Interviewer: A tyrosine, with its flat ring and polar tip, sits on a strand of our target, a DUF551 domain-containing protein from Morganellaceae.

The target sequence is: MQGTNWVKVSEGLPKDYMVVLTKNNGAIVRAIFIHDEEKNPTFIHFSRNGKRRILGDVTEWYSPINARG

The starting antibody Fv is: VH: EVQLVQSGAEVKKPGSSVKVSCKASGGTGETYVVSWVRQAPGQGLEWMGGIIPVVDNTNYAQKFQGRVTITADESTSTAYMELSSLRSEDTAVYYCARLELGPNTFSLSWGQGTLVTVSS VL: NFMLTQPHSVSESPGKTVTISCTRSSGSIRSNYVYWYQQRPGSAPTTVIYRYTNRYSGVPDRFSGSIDSSSNSASLTISGLKTEDEADYYCQSAGVLNENSVFGGGTKLTVL

Computed backbone of the complex, before any changes:
Amino acid sequence: MQGTNWVKVSEGLPKDYMVVLTKNNGAIVRAIFIHDEEKNPTFIHFSRNGKRRILGDVTEWYSPINARG
Amino acid sequence: EVQLVQSGAEVKKPGSSVKVSCKASGGTGETYVVSWVRQAPGQGLEWMGGIIPVVDNTNYAQKFQGRVTITADESTSTAYMELSSLRSEDTAVYYCARLELGPNTFSLSWGQGTLVTVSS
Amino acid sequence: NFMLTQPHSVSESPGKTVTISCTRSSGSIRSNYVYWYQQRPGSAPTTVIYRYTNRYSGVPDRFSGSIDSSSNSASLTISGLKTEDEADYYCQSAGVLNENSVFGGGTKLTVL
């Protein structure tokens, strides 16, 4: 985990459909970033069996794959 | 364009299971959805469920919960749908559909369909 | 839980315009994306419209999609009808990742 390459949500957002790690109320949660049907930026965590949870308190995000690049 | 090739037609007895495969070619993104949709003779399209492999997430229609299992093998670019406890009303053409996602890519392709016939 | 209602059939002459409605029974039509599919006899469905109004690659611009919040519906409009447009048409409501999908009952388009 690279601690210094986290991006603050206030300073930038991922591209749509990126899978990212998020800081969400002190927890690290994996999510897909999208703009929803009304074009709102949204981080979505999917549980097994189809239940989705929109993450409401994401402060920072990180993409391990893009860190190589 | 992503191309989807499904496994061949099957004839099954009531009470058995069927597993249909859906192999993709041309798709290279990490983020994609595979959905399964069936169509009984003379009827409309019916969504069964889907999988988002990158986050290991499945979602099933309530009607099929407990009888359907959807899986994916990313190393072979193949998704599977298994329907158990087959009945005559499960006779249908089963389709896979694949939504490719990425920054500059949107693709929603359909497989050719797999006829599953359930008869005694 | 909701349903999408389409007319069972529509017909019109070549060169004319038809509109196929897709009305959502509860919750807003804008809560989920709407997709449209064409299915010719004996064939798999093909994608016509994605995410309300976008034409899929290769689809002629005489096909268009729209939504109307006041009637809580989506519509597929086909102008300049050709005999090759004779097919079944399905609307679908699905989330941003095509999850939790609902299909309409389908509309048989006859081109006379």

Designer: Every structure and outcome here is computed rather than measured. H: and L: mark the antibody's heavy and light chains, each numbered sequentially, and target residues have no prefix.

Interviewer: Is the mutant with T to N at position H:58 and Y to V at position L:33 better than the start, worse, or the same?

Designer: Worse, by prediction. Neither it nor the start is placed reliably on the target, so contacts cannot explain why. The starting design stays.

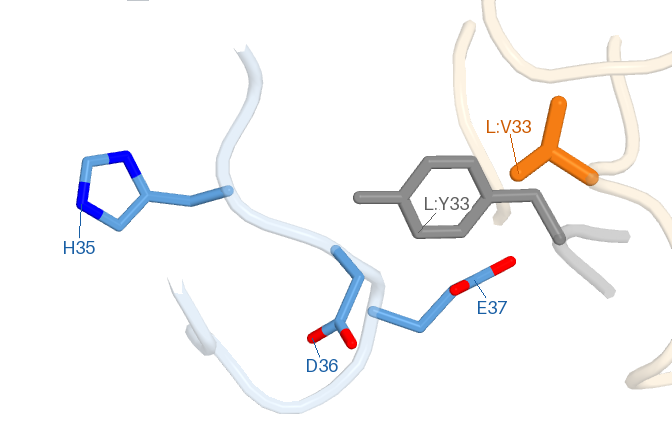
Y to V at position L:33, old side chain gray and new orange, with target H35, D36 and E37 in blue. In every panel, a dashed line is a polar contact in that particular model; some don't hold up in repeat predictions, and the text doesn't count them.

Interviewer: E to I at position H:30 and L to F at position L:97: good idea or bad?

Designer: Good idea; predicted affinity rises, and both changes carry forward. The antibody now has a defined placement, with L:F97 in CDR-L3 against I32, I34 and F46. An aromatic ring plausibly suits these hydrophobic strand residues. H:I30 in CDR-H1 makes no consistent contact, though its contribution cannot be separated out.

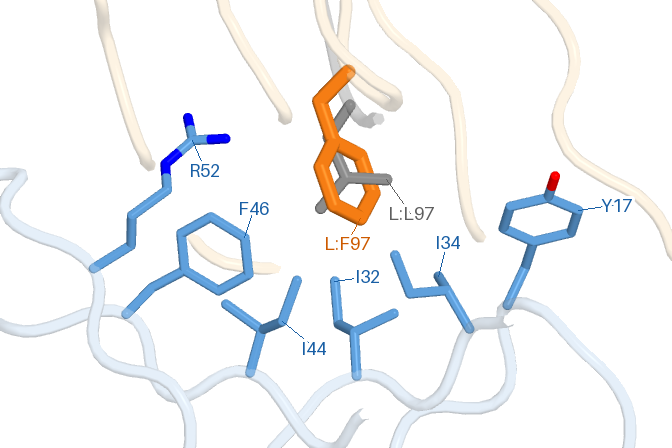
L to F at position L:97, with target I32, I34 and F46.

Interviewer: Would T to I at position H:58, V to P at position L:96 and F to L at position L:97 give me a better binder?

Designer: No, a far worse one is predicted, with no reliable placement. Beforehand, H:T58 grazes G50, L:V96 rests on I34, and L:F97 covers the hydrophobic patch. Losing the ring may hurt, and proline may distort the loop.

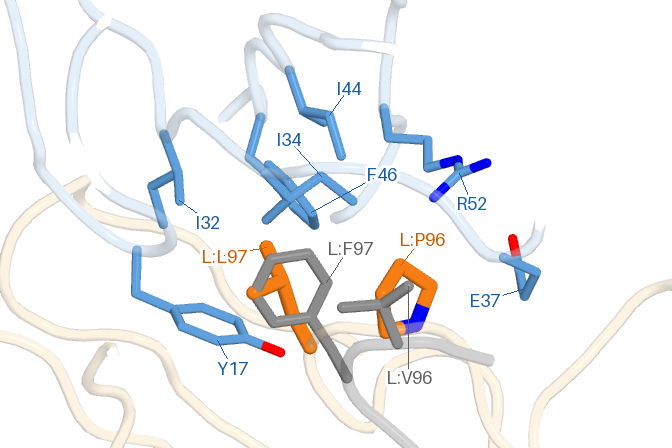
F to L at position L:97 and V to P at position L:96, with target I32, I34 and F46.

Interviewer: Is binding preserved, improved or reduced after I to M at position H:52 and V to F at position L:96?

Designer: Roughly preserved in the prediction, so neither change is kept. H:M52 in CDR-H2 retains F46 and adds I32. L:F96 retains I34, reaches D36 and E37, and hydrogen-bonds to Y17 through its backbone. Other contacts form too, but H:T31 loses its hold on Y17, perhaps offsetting the gains.

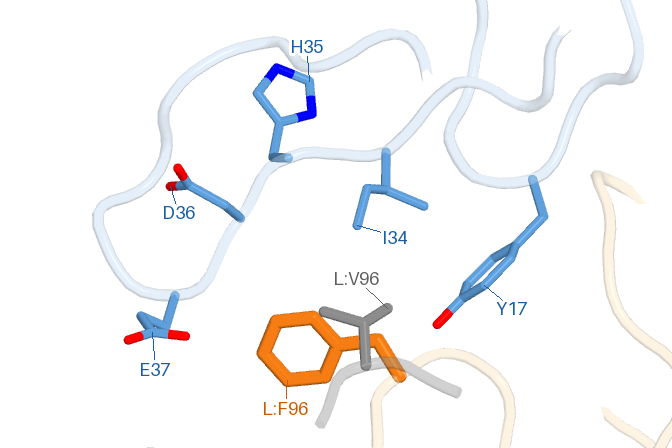
V to F at position L:96, with target Y17, I34, D36 and E37.

Interviewer: Take V to Y at position H:55, N to M at position H:57 and F to D at position L:97. Better, worse or the same?

Designer: Far worse, as modelled, and the placement becomes uncertain. In the best design so far, H:V55 lies against I32 and F46, while H:N57 bonds to the backbone of G50. Methionine's side chain cannot replace that bond, tyrosine may crowd, and aspartate brings charge to a hydrophobic patch. Any could be responsible.

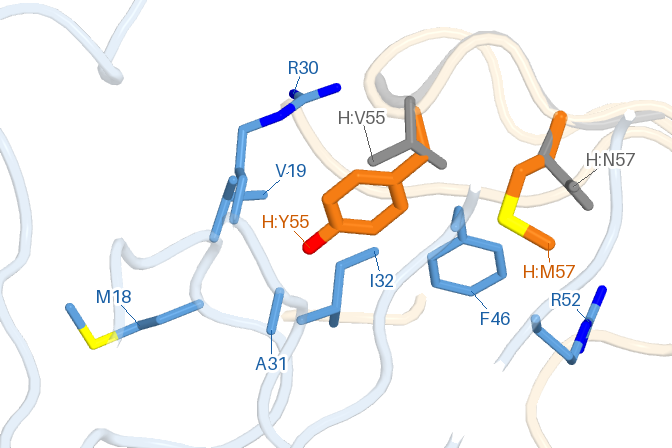
V to Y at position H:55 and N to M at position H:57, overlaid on the earlier pose, with target R30, I32 and F46.

Interviewer: T to V at position H:31, L to I at position H:108 and S to K at position L:31: good idea or bad?

Designer: Good idea; predicted affinity rises sharply, and all three are kept. H:V31 gives up threonine's hydrogen bond to the Y17 backbone but still rests on Y17 and adds I32, suggesting that a nonpolar group fits better here. H:108 still has no consistent contact, and L:31 still only brushes E37. Meanwhile, L:V96 gains a backbone hydrogen bond to Y17 and contact with D36 and E37. No single change can take the credit.

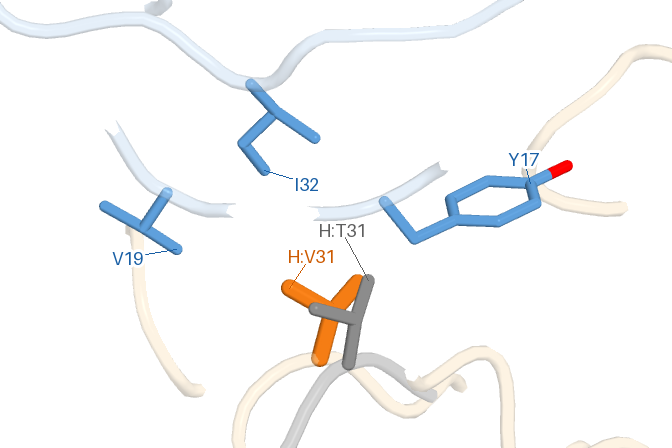
T to V at position H:31, with target Y17, V19 and I32.

Interviewer: Would ordering V to I at position H:31 with G to D at position H:102 get me a better binder?

Designer: No, a much worse one is expected. H:I31 meets V19 instead of Y17 and I32. In CDR-H3, H:D102 loses glycine's light touch on D16 and Y17, and elsewhere L:V96 leaves D36. The larger side chains may not fit, and D16 may repel the aspartate.

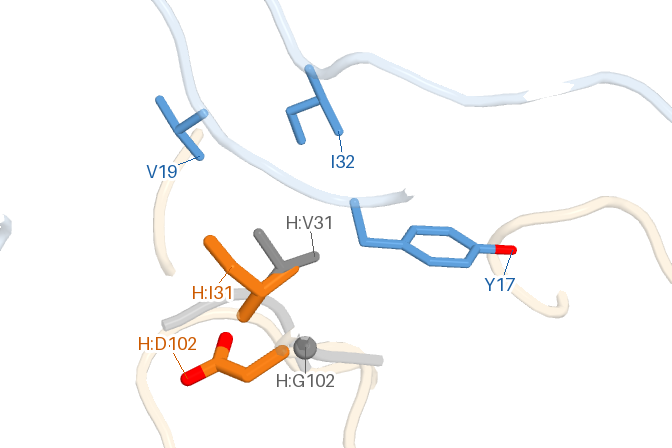
V to I at position H:31 and G to D at position H:102, with target Y17, V19 and I32.

Interviewer: Is binding preserved, improved or reduced by I to E at position H:30, N to D at position H:104 and F to L at position L:97?

Designer: Reduced, the prediction says. The heavy-chain positions keep their faint contacts, H:30 with V19 and I65, and H:104 with K15. Leucine at L:97 retains Y17 and F46 but loses I32, as does H:V31. Poorer coverage of I32 is a plausible cause.

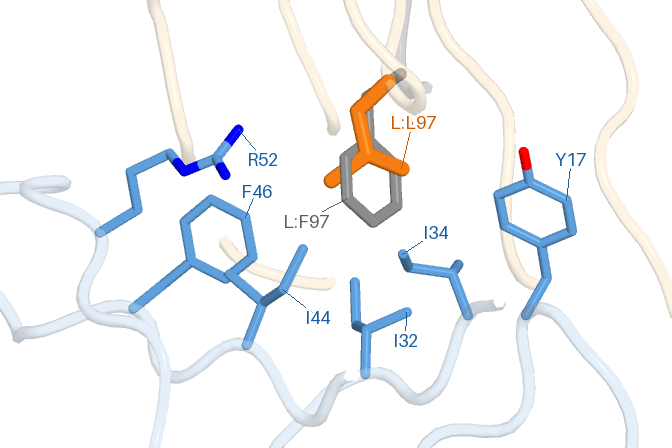
F to L at position L:97, with target Y17, I32 and F46.

Interviewer: How does P to R at position H:103 with F to I at position L:97 compare with the best design so far?

Designer: It is predicted to be far worse, with no dependable placement. H:P103 ordinarily sits against K15 and M18. Arginine there could loosen the loop and repel K15, while isoleucine may not span Y17, I32 and F46 as the ring does.

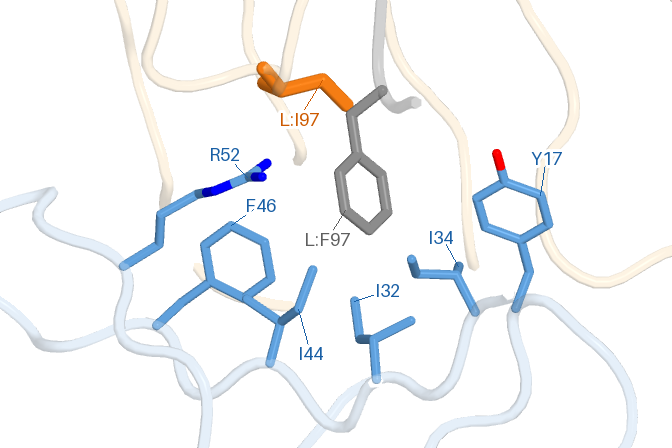
F to I at position L:97, overlaid on the earlier pose, with target Y17, I32 and F46.

Interviewer: L to D at position H:101 and Y to L at position L:33: good idea or bad?

Designer: Bad idea; predicted binding drops steeply. Beforehand, H:L101 leans on Y17, and L:Y33 in CDR-L1 on E37. The mutant has no trustworthy structure to inspect, but a carboxylate is probably a poor replacement for leucine against an aromatic ring.

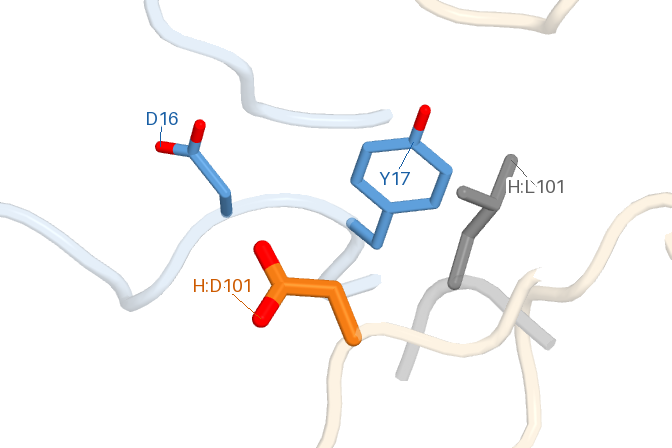
L to D at position H:101, with target D16 and Y17.

Interviewer: Would L to A at position H:99 and N to F at position L:98 give me a better binder?

Designer: Yes, a better one is predicted, and it becomes the best design so far. Neither position contacts the target consistently, before or after. Yet H:N57 now bonds to the backbones of S47 and K51, and L:F97 regains I34. The changes may act indirectly, by adjusting the shapes of CDR-H3 and CDR-L3.

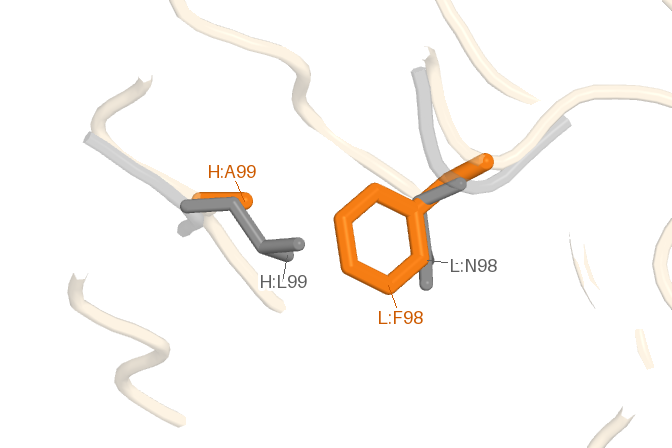
L to A at position H:99 and N to F at position L:98, with no target residue near enough to draw.

Interviewer: Is binding preserved, improved or reduced following I to N at position H:30 and N to L at position H:57?

Designer: Greatly reduced, as computed. H:30 loses its contact with I65, on a helix. H:L57 still lies against F46 and G50 but lacks the amide that bonds to S47 and K51, so similar size seems insufficient. H:V31 also leaves I32, and L:F97 leaves I34.

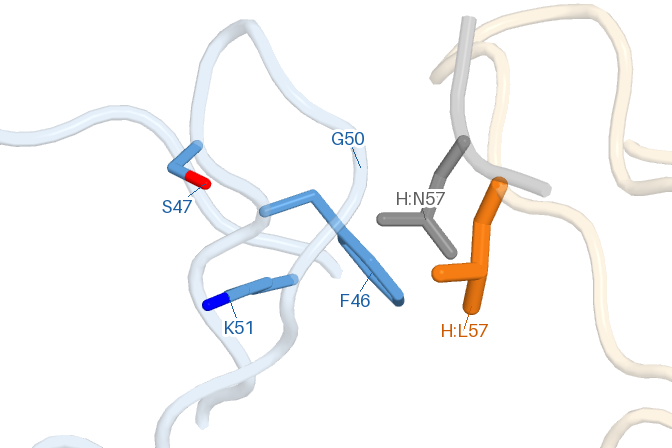
N to L at position H:57, with target F46, S47, G50 and K51.

Interviewer: Is the mutant with N to E at position H:104 and F to W at position L:97 better, worse or the same?

Designer: Far worse, by prediction. Tryptophan keeps phenylalanine's partners and adds I44 and R52, but H:N57 loses its bonds to S47 and K51, and H:104 no longer grazes K15. The bigger ring may shift the interface at the expense of those bonds.

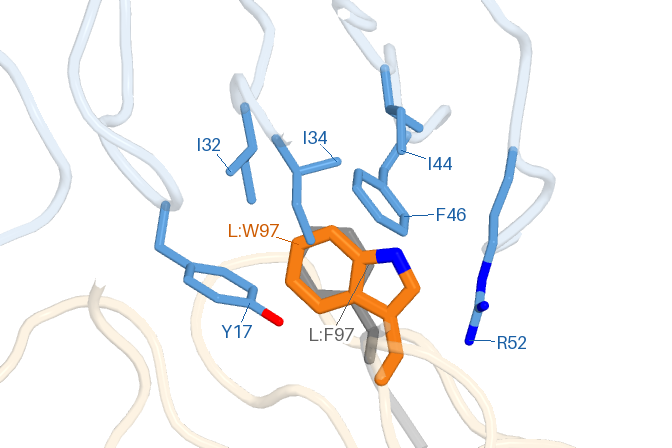
F to W at position L:97, with target Y17, I32, I34, I44, F46 and R52.

Interviewer: L to I at position H:101, G to Y at position H:102 and R to L at position L:51: good idea or bad?

Designer: Bad idea; modelled binding falls a long way, and the placement is unreliable. All three original residues meet Y17: H:L101 by packing, H:G102 glancingly, and L:R51 in CDR-L2 through a hydrogen bond that leucine's side chain cannot make. Disturbing that enclosure is a likely cause.

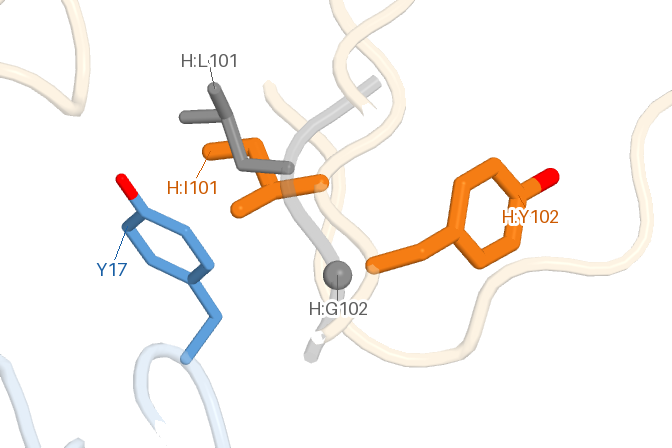
L to I at position H:101 and G to Y at position H:102, with target Y17.

Interviewer: Would ordering N to G at position H:57, L to V at position H:101 and V to N at position L:96 give me a better binder?

Designer: No, a far worse one is predicted. H:G57 loses asparagine's packing and hydrogen bonds. L:N96 keeps I34 but loses E37 and the backbone bond to Y17. H:V101 still reaches Y17 and H:V54 gains V19, apparently too little to compensate.

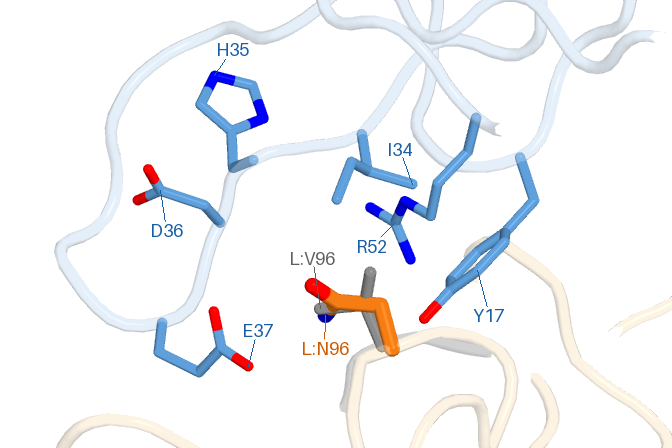
V to N at position L:96, with target Y17, I34 and E37.

Interviewer: Which design is best overall?

Designer: The one carrying H:I30, H:V31, H:A99, H:I108, L:K31, L:F97 and L:F98. It is predicted to bind far better than the start, with a confidently modelled interface.

Its sequence is: VH: EVQLVQSGAEVKKPGSSVKVSCKASGGTGIVYVVSWVRQAPGQGLEWMGGIIPVVDNTNYAQKFQGRVTITADESTSTAYMELSSLRSEDTAVYYCARAELGPNTFSISWGQGTLVTVSS VL: NFMLTQPHSVSESPGKTVTISCTRSSGSIRKNYVYWYQQRPGSAPTTVIYRYTNRYSGVPDRFSGSIDSSSNSASLTISGLKTEDEADYYCQSAGVFFENSVFGGGTKLTVL

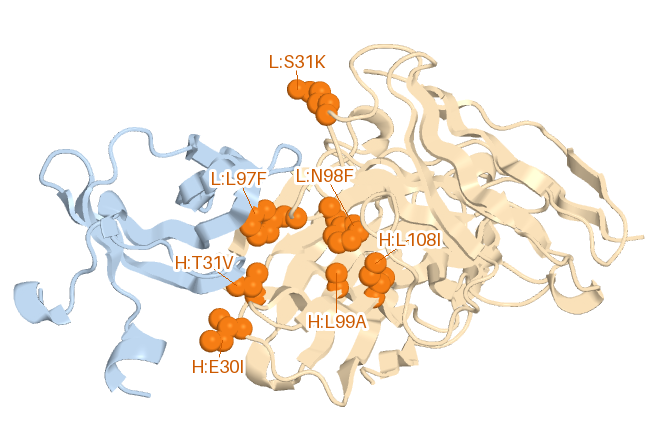
The whole final complex, target pale blue and antibody pale orange, with side chains that differ from the start as orange spheres.

Interviewer: What does this target want from a binder?

Designer: The predictions favor hydrophobic cover over I32, I34 and F46, supplied by phenylalanine at L:97, valine at H:31, and aliphatic side chains at H:52 and H:55, with H:I30 reaching I65. They favor surrounding Y17 with leucine at H:101 and hydrogen bonds from L:R51 and the backbone of a nonpolar L:96. Among polar contacts, they favor asparagine at H:57 bonding to the target backbone. The final model also has salt bridges from H:D56 to R48 and from L:E99 to R52, though no mutant tests them.

Since changes always come in groups, each preference is an inference. Still, the predictions argue against replacing L:F97, removing the H:57 amide, enlarging H:G102, or putting charge against the hydrophobic patch, and against extra packing that comes at the cost of existing hydrogen bonds.